The surface this binder covers is a helical stretch near the N-terminus of its target, where hydrophobic side chains lie among charged ones. The target is the RNA chaperone Hfq from a Planctomycetota bacterium, and we start with an 89-residue minibinder.

Here is the target: MGTLPALKVFEEEISQLKKQVEGIRKKMKAAGPGPASADILNRYVGKRVAFALRNGQEVAATLVEHDRYNCLVETGDGQMVLLKHAIDTVKPLE

And here is the starting binder: SRRELLRELRKFSRRRLRRILRRALRGIRNGMPLRFRDEDGSILIAGANRAIMDDIEEVLRNGSREEIAQMIAILGSYLDPEFMEEILQ

Structure prediction before any mutation:
């Protein structure tokens, strides 16, 4: 009886996801403080917003900080990094 | 630890293990994140992607008792401990 392929690769898939998130966090740290004052996302820092993503998902979160390429957001379950090129719209929630 | 959790899970029936894994999958589908520690000890979180959820569902559908137990043990390394405690009941 062999091991299911899904079980064999499962932890590798989780590890790949972790590496992606670590890489984004490192790029954000290397880029330094947030983008120039003309970036319109600056007005939403510290505010609760809804991000509509290109893949059809919606993320409700507080915008914590952002750089040229990424948004660090806080959800009820902790922090998440959203790629700016994956965001279609940002709508204030409060 | 993962090893200790797996030892306990091996005492459970396949039906009970499937129930636990089904509860885990439901939580993940409803937004329960995966949690990682990075090099400086900080917690990183991410939502499970489609491949991860599909793999859980395949093991739930087709897995032997041992395979289901092993997947639950792996998930215990990445899910919130309080959530894990809840689904194991």
């Amino acid at each position: 009886m062999g091991t299911l392929p899904a079980l064999k690769v499962f932890e590798e898939e989780i590890s790949q996801l972790k590496k992606q998130v670590e890489g984004i966090r490192k790029k954000m740290k290397a880029a330094g403080p947030g983008p120039a004052s003309a970036d319109i996302l600056n007005r939403y820092v510290g505010k609760r917003v809804a991000f509509a993503l290109r893949n059809g998902q919606e993320v409700a979160a507080t915008l914590v900080e952002h750089d040229r390429y990424n948004c660090l957001v806080e959800t009820g379950d902790g922090q998440m990094v959203l790629l700016k090129h994956a965001i279609d719209t940002v709508k204030p929630l409060e | 630890s993962r090893r200790e959790l797996l030892r306990e899970l091996r005492k459970f029936s396949r039906r009970r293990l499937r129930r636990i894994l089904r509860r885990a999958l439901r939580g993940i589908r409803n937004g329960m994140p995966l949690r990682f520690r990075d090099e400086d000890g900080s917690i990183l979180i991410a939502g499970a992607n489609r491949a991860i959820m599909d793999d859980i569902e395949e093991v739930l559908r087709n897995g032997s008792r041992e395979e289901i137990a092993q997947m639950i043990a792996i998930l215990g390394s990445y899910l919130d401990p309080e959530f894990m405690e809840e689904i194991l009941q």

Every structure and outcome we discuss comes from a model's prediction, and none has been checked by experiment.

At the start, the binder's third and fourth helices surround target L7 and F10. Its two strands lie farther along, over target I14, L17, K18 and V21. Salt bridges join binder R2 to target E11, binder D38 to target R25, and binder D40 to target K29. Each variant is compared with the baseline, the best design so far, which for now is this one.

We begin with P33N, in a binder loop, and computed binding stays about level. The proline has no lasting contact with the target, while the asparagine grazes target M80, and the pose shifts. Binder L34 and I43 reach target I14 and V21, and binder S42 forms a backbone hydrogen bond with target Q79. Meanwhile binder R37 loses its bond to target K18, and binder L44 leaves target V21 and E22. The gains and losses seem to cancel, so we keep the starting design.

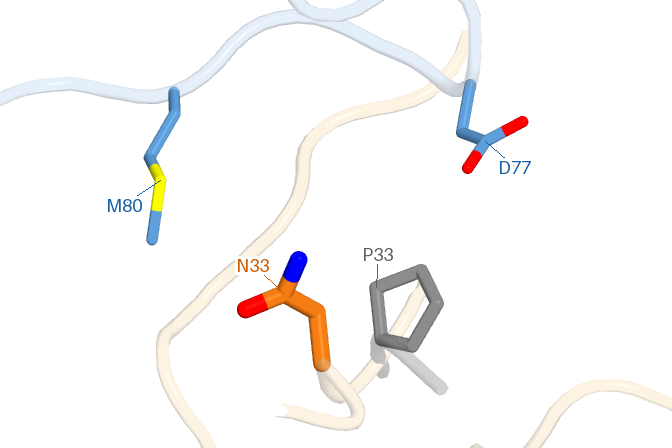
P33N is shown near target D77 and M80, with the old side chain gray, the new one orange and target residues blue. Here and below, any dashes link polar atoms that lie close in one sampled model; a bond that most other predictions lack is treated as absent in the text.

With F36L, in the binder's first strand, the design is about as likely to bind, by the model. The phenylalanine rests against target I14, L17 and K18. Leucine holds on to L17 and K18 but no longer reaches I14. A smaller hydrophobic side chain apparently serves here too, though it offers no reason to change the baseline.

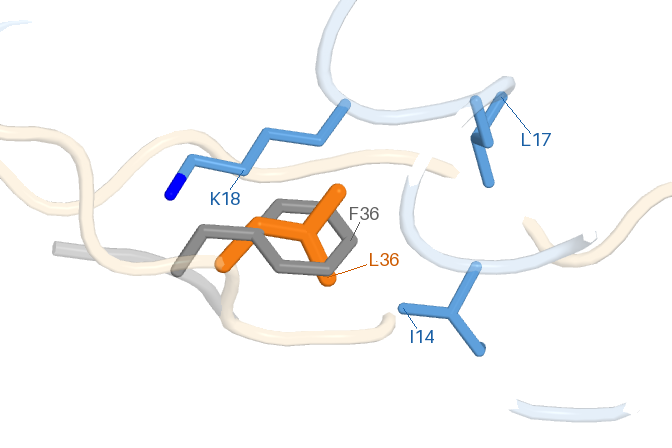
F36L is shown with target I14, L17 and K18, the old binder overlaid on the new pose.

Next is D55K, in the third helix, and computed binding goes down. The aspartate lies against target A6 and F10, close to the like charge of target E13, so lysine might seem a natural fit. Yet it forms no salt bridge with E13 and settles against target V9 and F10. Binder E58 and V59 lose target A6 and L7, and binder E67 loses its hydrogen bond to the backbone of target L4. That loosening probably outweighs any relief from repulsion.

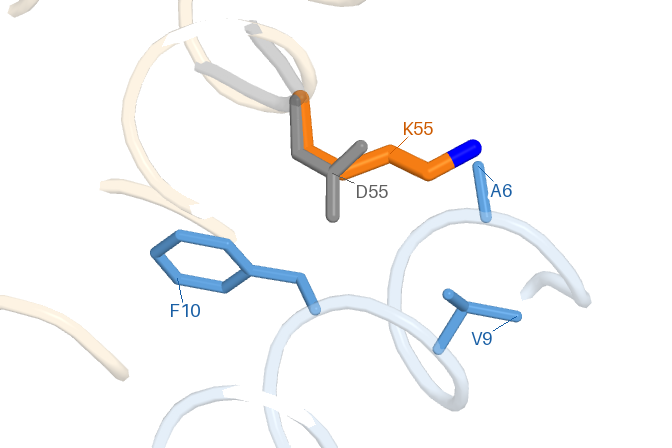
D55K appears beside target A6, V9 and F10, with the old binder laid onto the new pose.

E4R, in the first helix, makes the design more likely to bind, by the model. Neither side chain stays in touch with the target, and the change seen elsewhere brings binder D38 near the like charge of target E22. The contacts do not explain this gain. E4R enters the baseline.

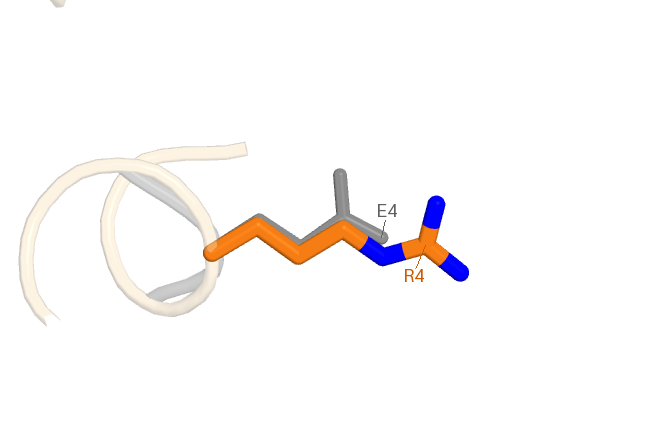
E4R is shown with the old binder overlaid on the new pose and no target residue near enough to draw.

Now take I45M, in the second strand: computed binding goes up. In the baseline, the isoleucine touches target T75, D77, G78 and M80, and its backbone pairs with target Q79. Methionine keeps G78, M80 and that pairing, and adds backbone hydrogen bonding to target V81. Nearby, binder P33 meets target M80, binder R35 forms a salt bridge with target D77, and binder A46 trades target L17 for V21. A flexible, unbranched side chain may let the two strands pair more fully. We carry I45M forward with E4R.

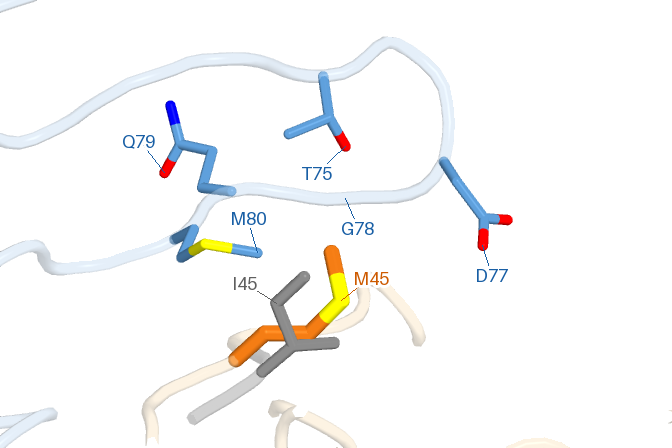
I45M is shown among target T75, D77, G78, Q79 and M80.

G63R, in the loop between the third and fourth helices, sends computed binding sharply down. The glycine only brushes target L4. With arginine, the model cannot place the binder with confidence, so there are no new contacts to interpret. The turn may need glycine's backbone freedom, or it may lack room for a side chain.

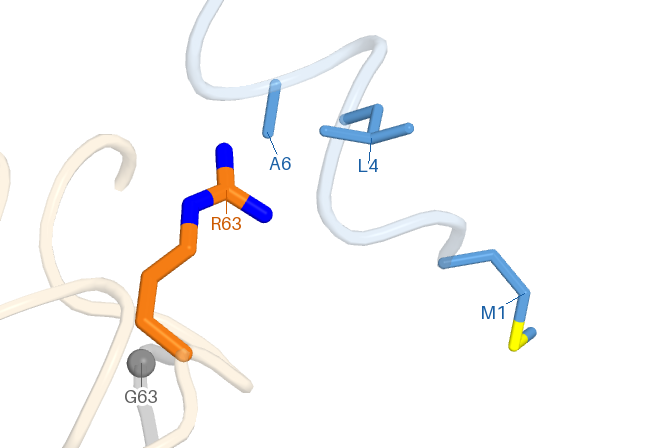
G63R is shown near target M1, L4 and A6.

After I52Q, in the third helix, the design is far less likely to bind, by the model. The isoleucine nestles among target F10, E13, I14 and L17. Glutamine still touches F10 and I14 and makes a hydrogen bond to the backbone of E13, but it loses L17. Burying an amide in such greasy surroundings is probably costly, and the new bond does not seem to repay it.

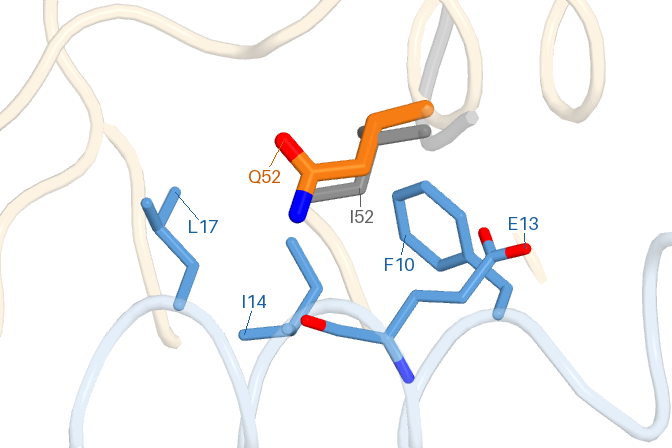
I52Q is shown with target F10, E13, I14 and L17.

We return to the second strand with M45L, and computed binding falls steeply. Leucine keeps target M80 and the backbone pairing with target Q79, and swaps target G78 for D77. The bond to target V81 disappears, as does the salt bridge from binder R35 to target D77. Isoleucine and leucine are both branched and both miss V81, which suggests that shape matters here beyond hydrophobicity. Methionine stays.

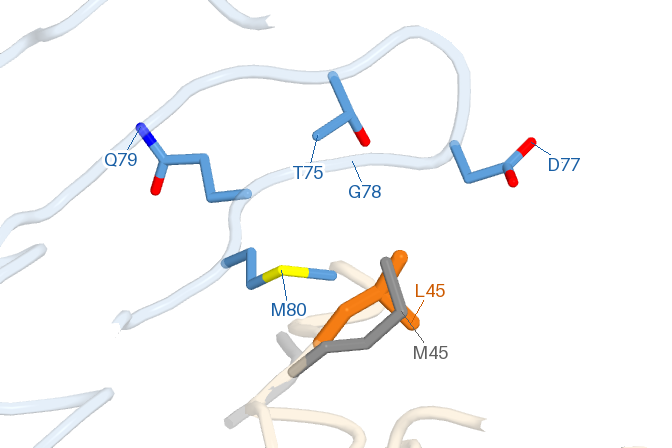
M45L is shown among target T75, D77, G78, Q79 and M80.

For S42W, in the same strand, there is a large drop in computed binding. The serine has no persistent partner on the target, whereas tryptophan leans against target R25. Binder R37 regains its bond to target K18, but binder P33 loses target M80 and binder M45 loses target G78. The bulky ring may gain its own contact by disturbing the fit along the target's strand.

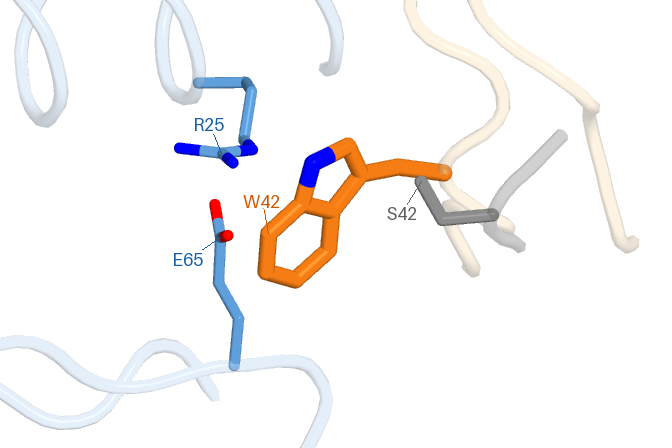
S42W appears with target R25 and E65, the old binder laid onto the new pose.

G63D also leaves the design much less likely to bind, by the model. Aspartate gives up the glycine's light touch on target L4 and finds no stable replacement. Binder D55, V59 and N62 lose target A6, L7 and L4, respectively. Since both charges fare badly here, the likelier explanation is that glycine lets this loop position the helices.

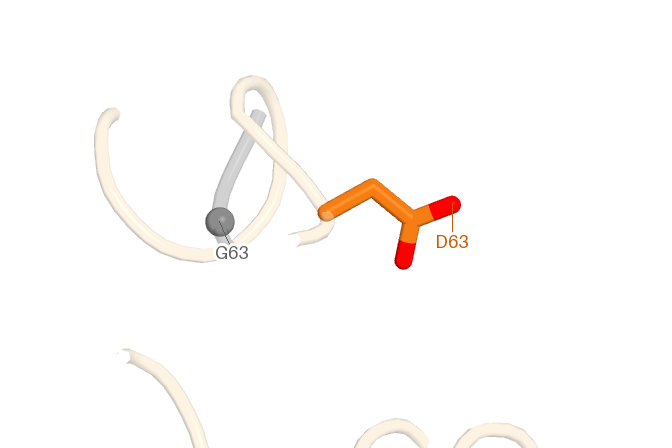
G63D is shown with the old binder overlaid on the new pose and no target residue within drawing range.

Then comes R2L, in the first helix, which lowers computed binding. The arginine forms a salt bridge with target E11, and leucine does not engage the target. Binder Y78 also loses its hydrogen bond and its packing with E11. The arginine therefore seems to support a small polar network around that glutamate.

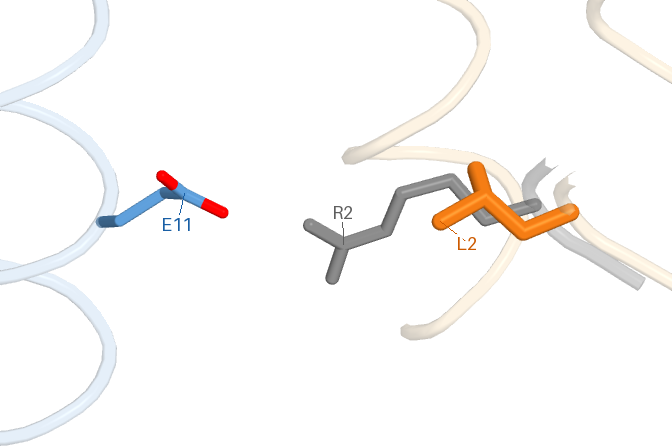
R2L is shown beside target E11.

With R35M, in the first strand, computed binding goes down as well. Methionine cannot replace the arginine's salt bridge to target D77, and it makes no lasting contact of its own. No other contacts change, so the missing charge pair is the probable cause. Both arginines remain in the baseline.

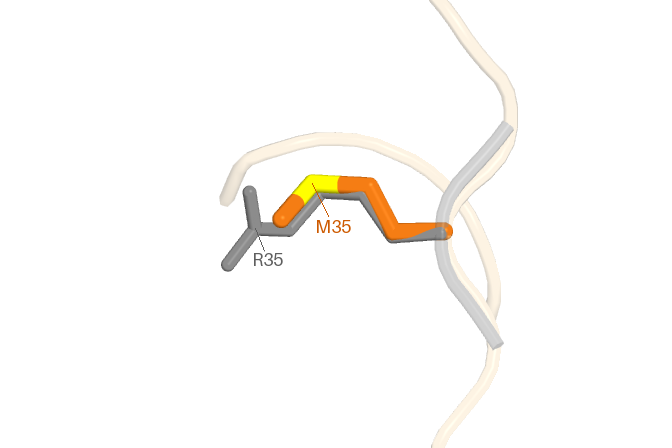
R35M is shown with the old binder laid onto the new pose and no target residue close enough to draw.

G47M, in the loop after the second strand, raises computed binding. The glycine just skims target L17, while methionine reaches over to target L82. Binder F36 adds target V21, and binder A46 recovers target L17. The longer side chain plausibly fills unused hydrophobic space and helps seat the strands. Our baseline becomes E4R/I45M/G47M.

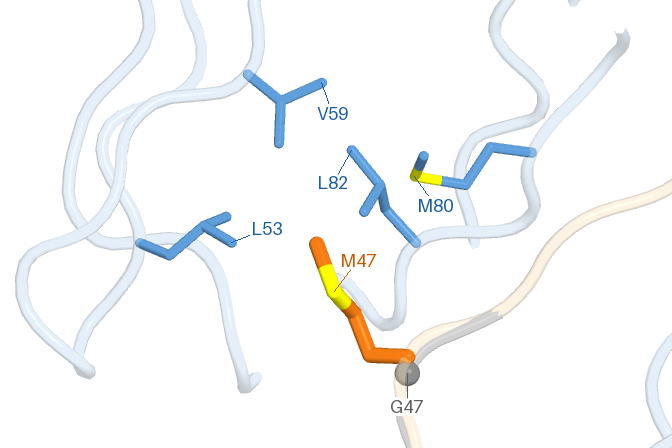
G47M is shown with target L53, V59, M80 and L82.

On this baseline we see G63R again, and the design is far less likely to bind, by the model. Once more, the glycine's glancing contact with target L4 gives way to a complex the model cannot settle on. The added methionine evidently does not make up for changing this loop.

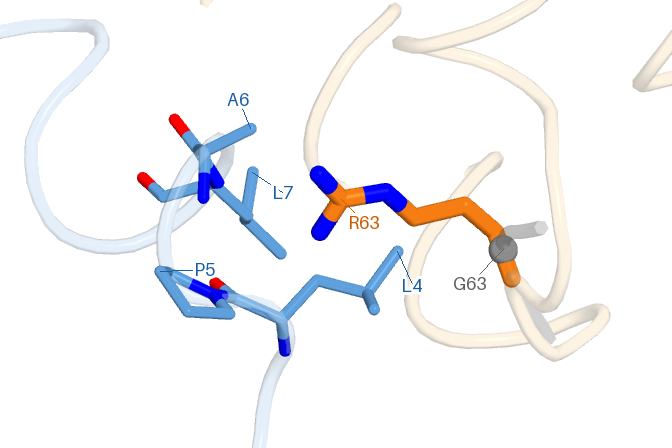
G63R appears near target L4, P5, A6 and L7, with the variant laid onto the earlier design's pose.

E67D, in the fourth helix, leaves computed binding essentially unchanged. The glutamate touches target L4 and L7 and forms a hydrogen bond to the backbone of L4. The shorter aspartate retains only L7. Those contacts with L4 appear dispensable on their own, although the baseline keeps its glutamate.

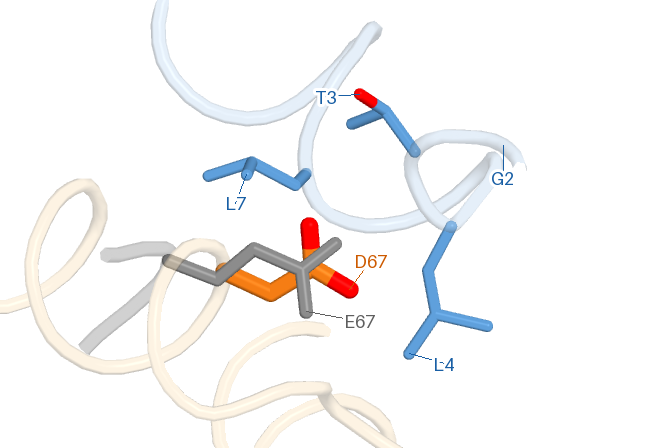
E67D is shown with target G2, T3, L4 and L7.

With A51G, in the third helix, computed binding plunges. The alanine makes only faint contact with target E13, and with glycine the model finds no arrangement it trusts. So small a contact hardly explains the loss. Glycine tends to destabilize helices, and it may unsettle the segment that carries binder I52.

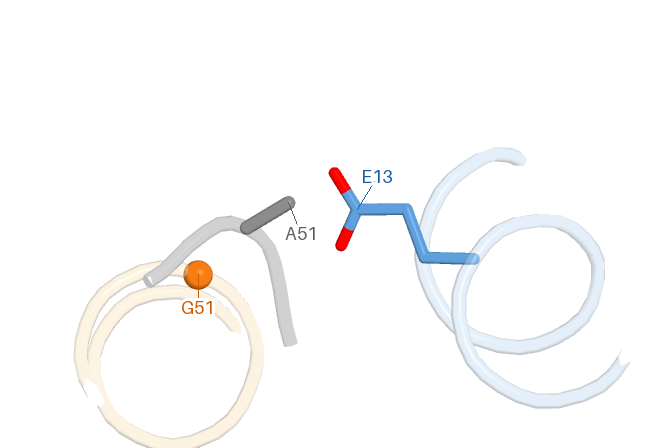
A51G is shown beside target E13.

D54N, in the same helix, leaves the design neither noticeably more nor less likely to bind, by the model. Neither aspartate nor asparagine holds a contact with the target, so the charge here seems to matter little. The baseline stands.

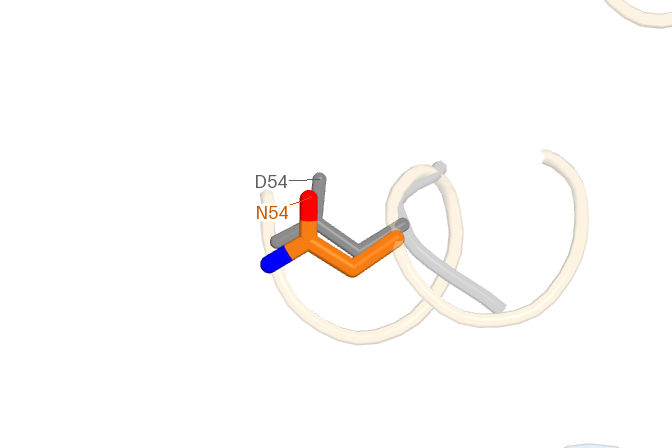
D54N is shown with no target residue near enough to be drawn.

The best design overall, then, is E4R/I45M/G47M. Its computed binding is far above that of the start, and the model is confident about its interface.

Here is its sequence: SRRRLLRELRKFSRRRLRRILRRALRGIRNGMPLRFRDEDGSILMAMANRAIMDDIEEVLRNGSREEIAQMIAILGSYLDPEFMEEILQ

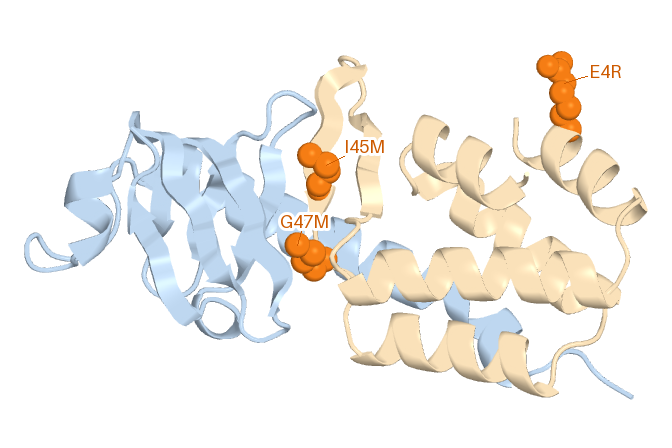
The whole final complex has the target in pale blue, the binder in pale orange and the side chains that differ from the start as orange spheres.

So what does this target want from a binder? The predictions favor hydrophobic cover over target L7, F10, I14, L17 and V21. Binder I52 has the clearest support, since a polar replacement is heavily penalized, while position 36 accepts phenylalanine or leucine. Binder I56, V59, M71, I74 and L75 add to that cover, though they are untested individually.

The predictions also favor a binder strand paired with target Q79 and V81, with unbranched methionine at binder position 45 and another methionine at 47 reaching target L82. Around these hydrophobic patches, they favor arginines at binder positions 2 and 35, facing target E11 and D77. Arginine at binder position 4 helps too, for reasons the contacts leave open.

By the same predictions, the edits to avoid are a bulky ring at binder position 42, leucine at 45, lysine at 55, glycine in the helix at 51, and either charge in place of the loop glycine at 63. Binder G63 and A51 scarcely meet the target, yet the modelled interface depends heavily on both, probably because they help hold the contacting side chains in place.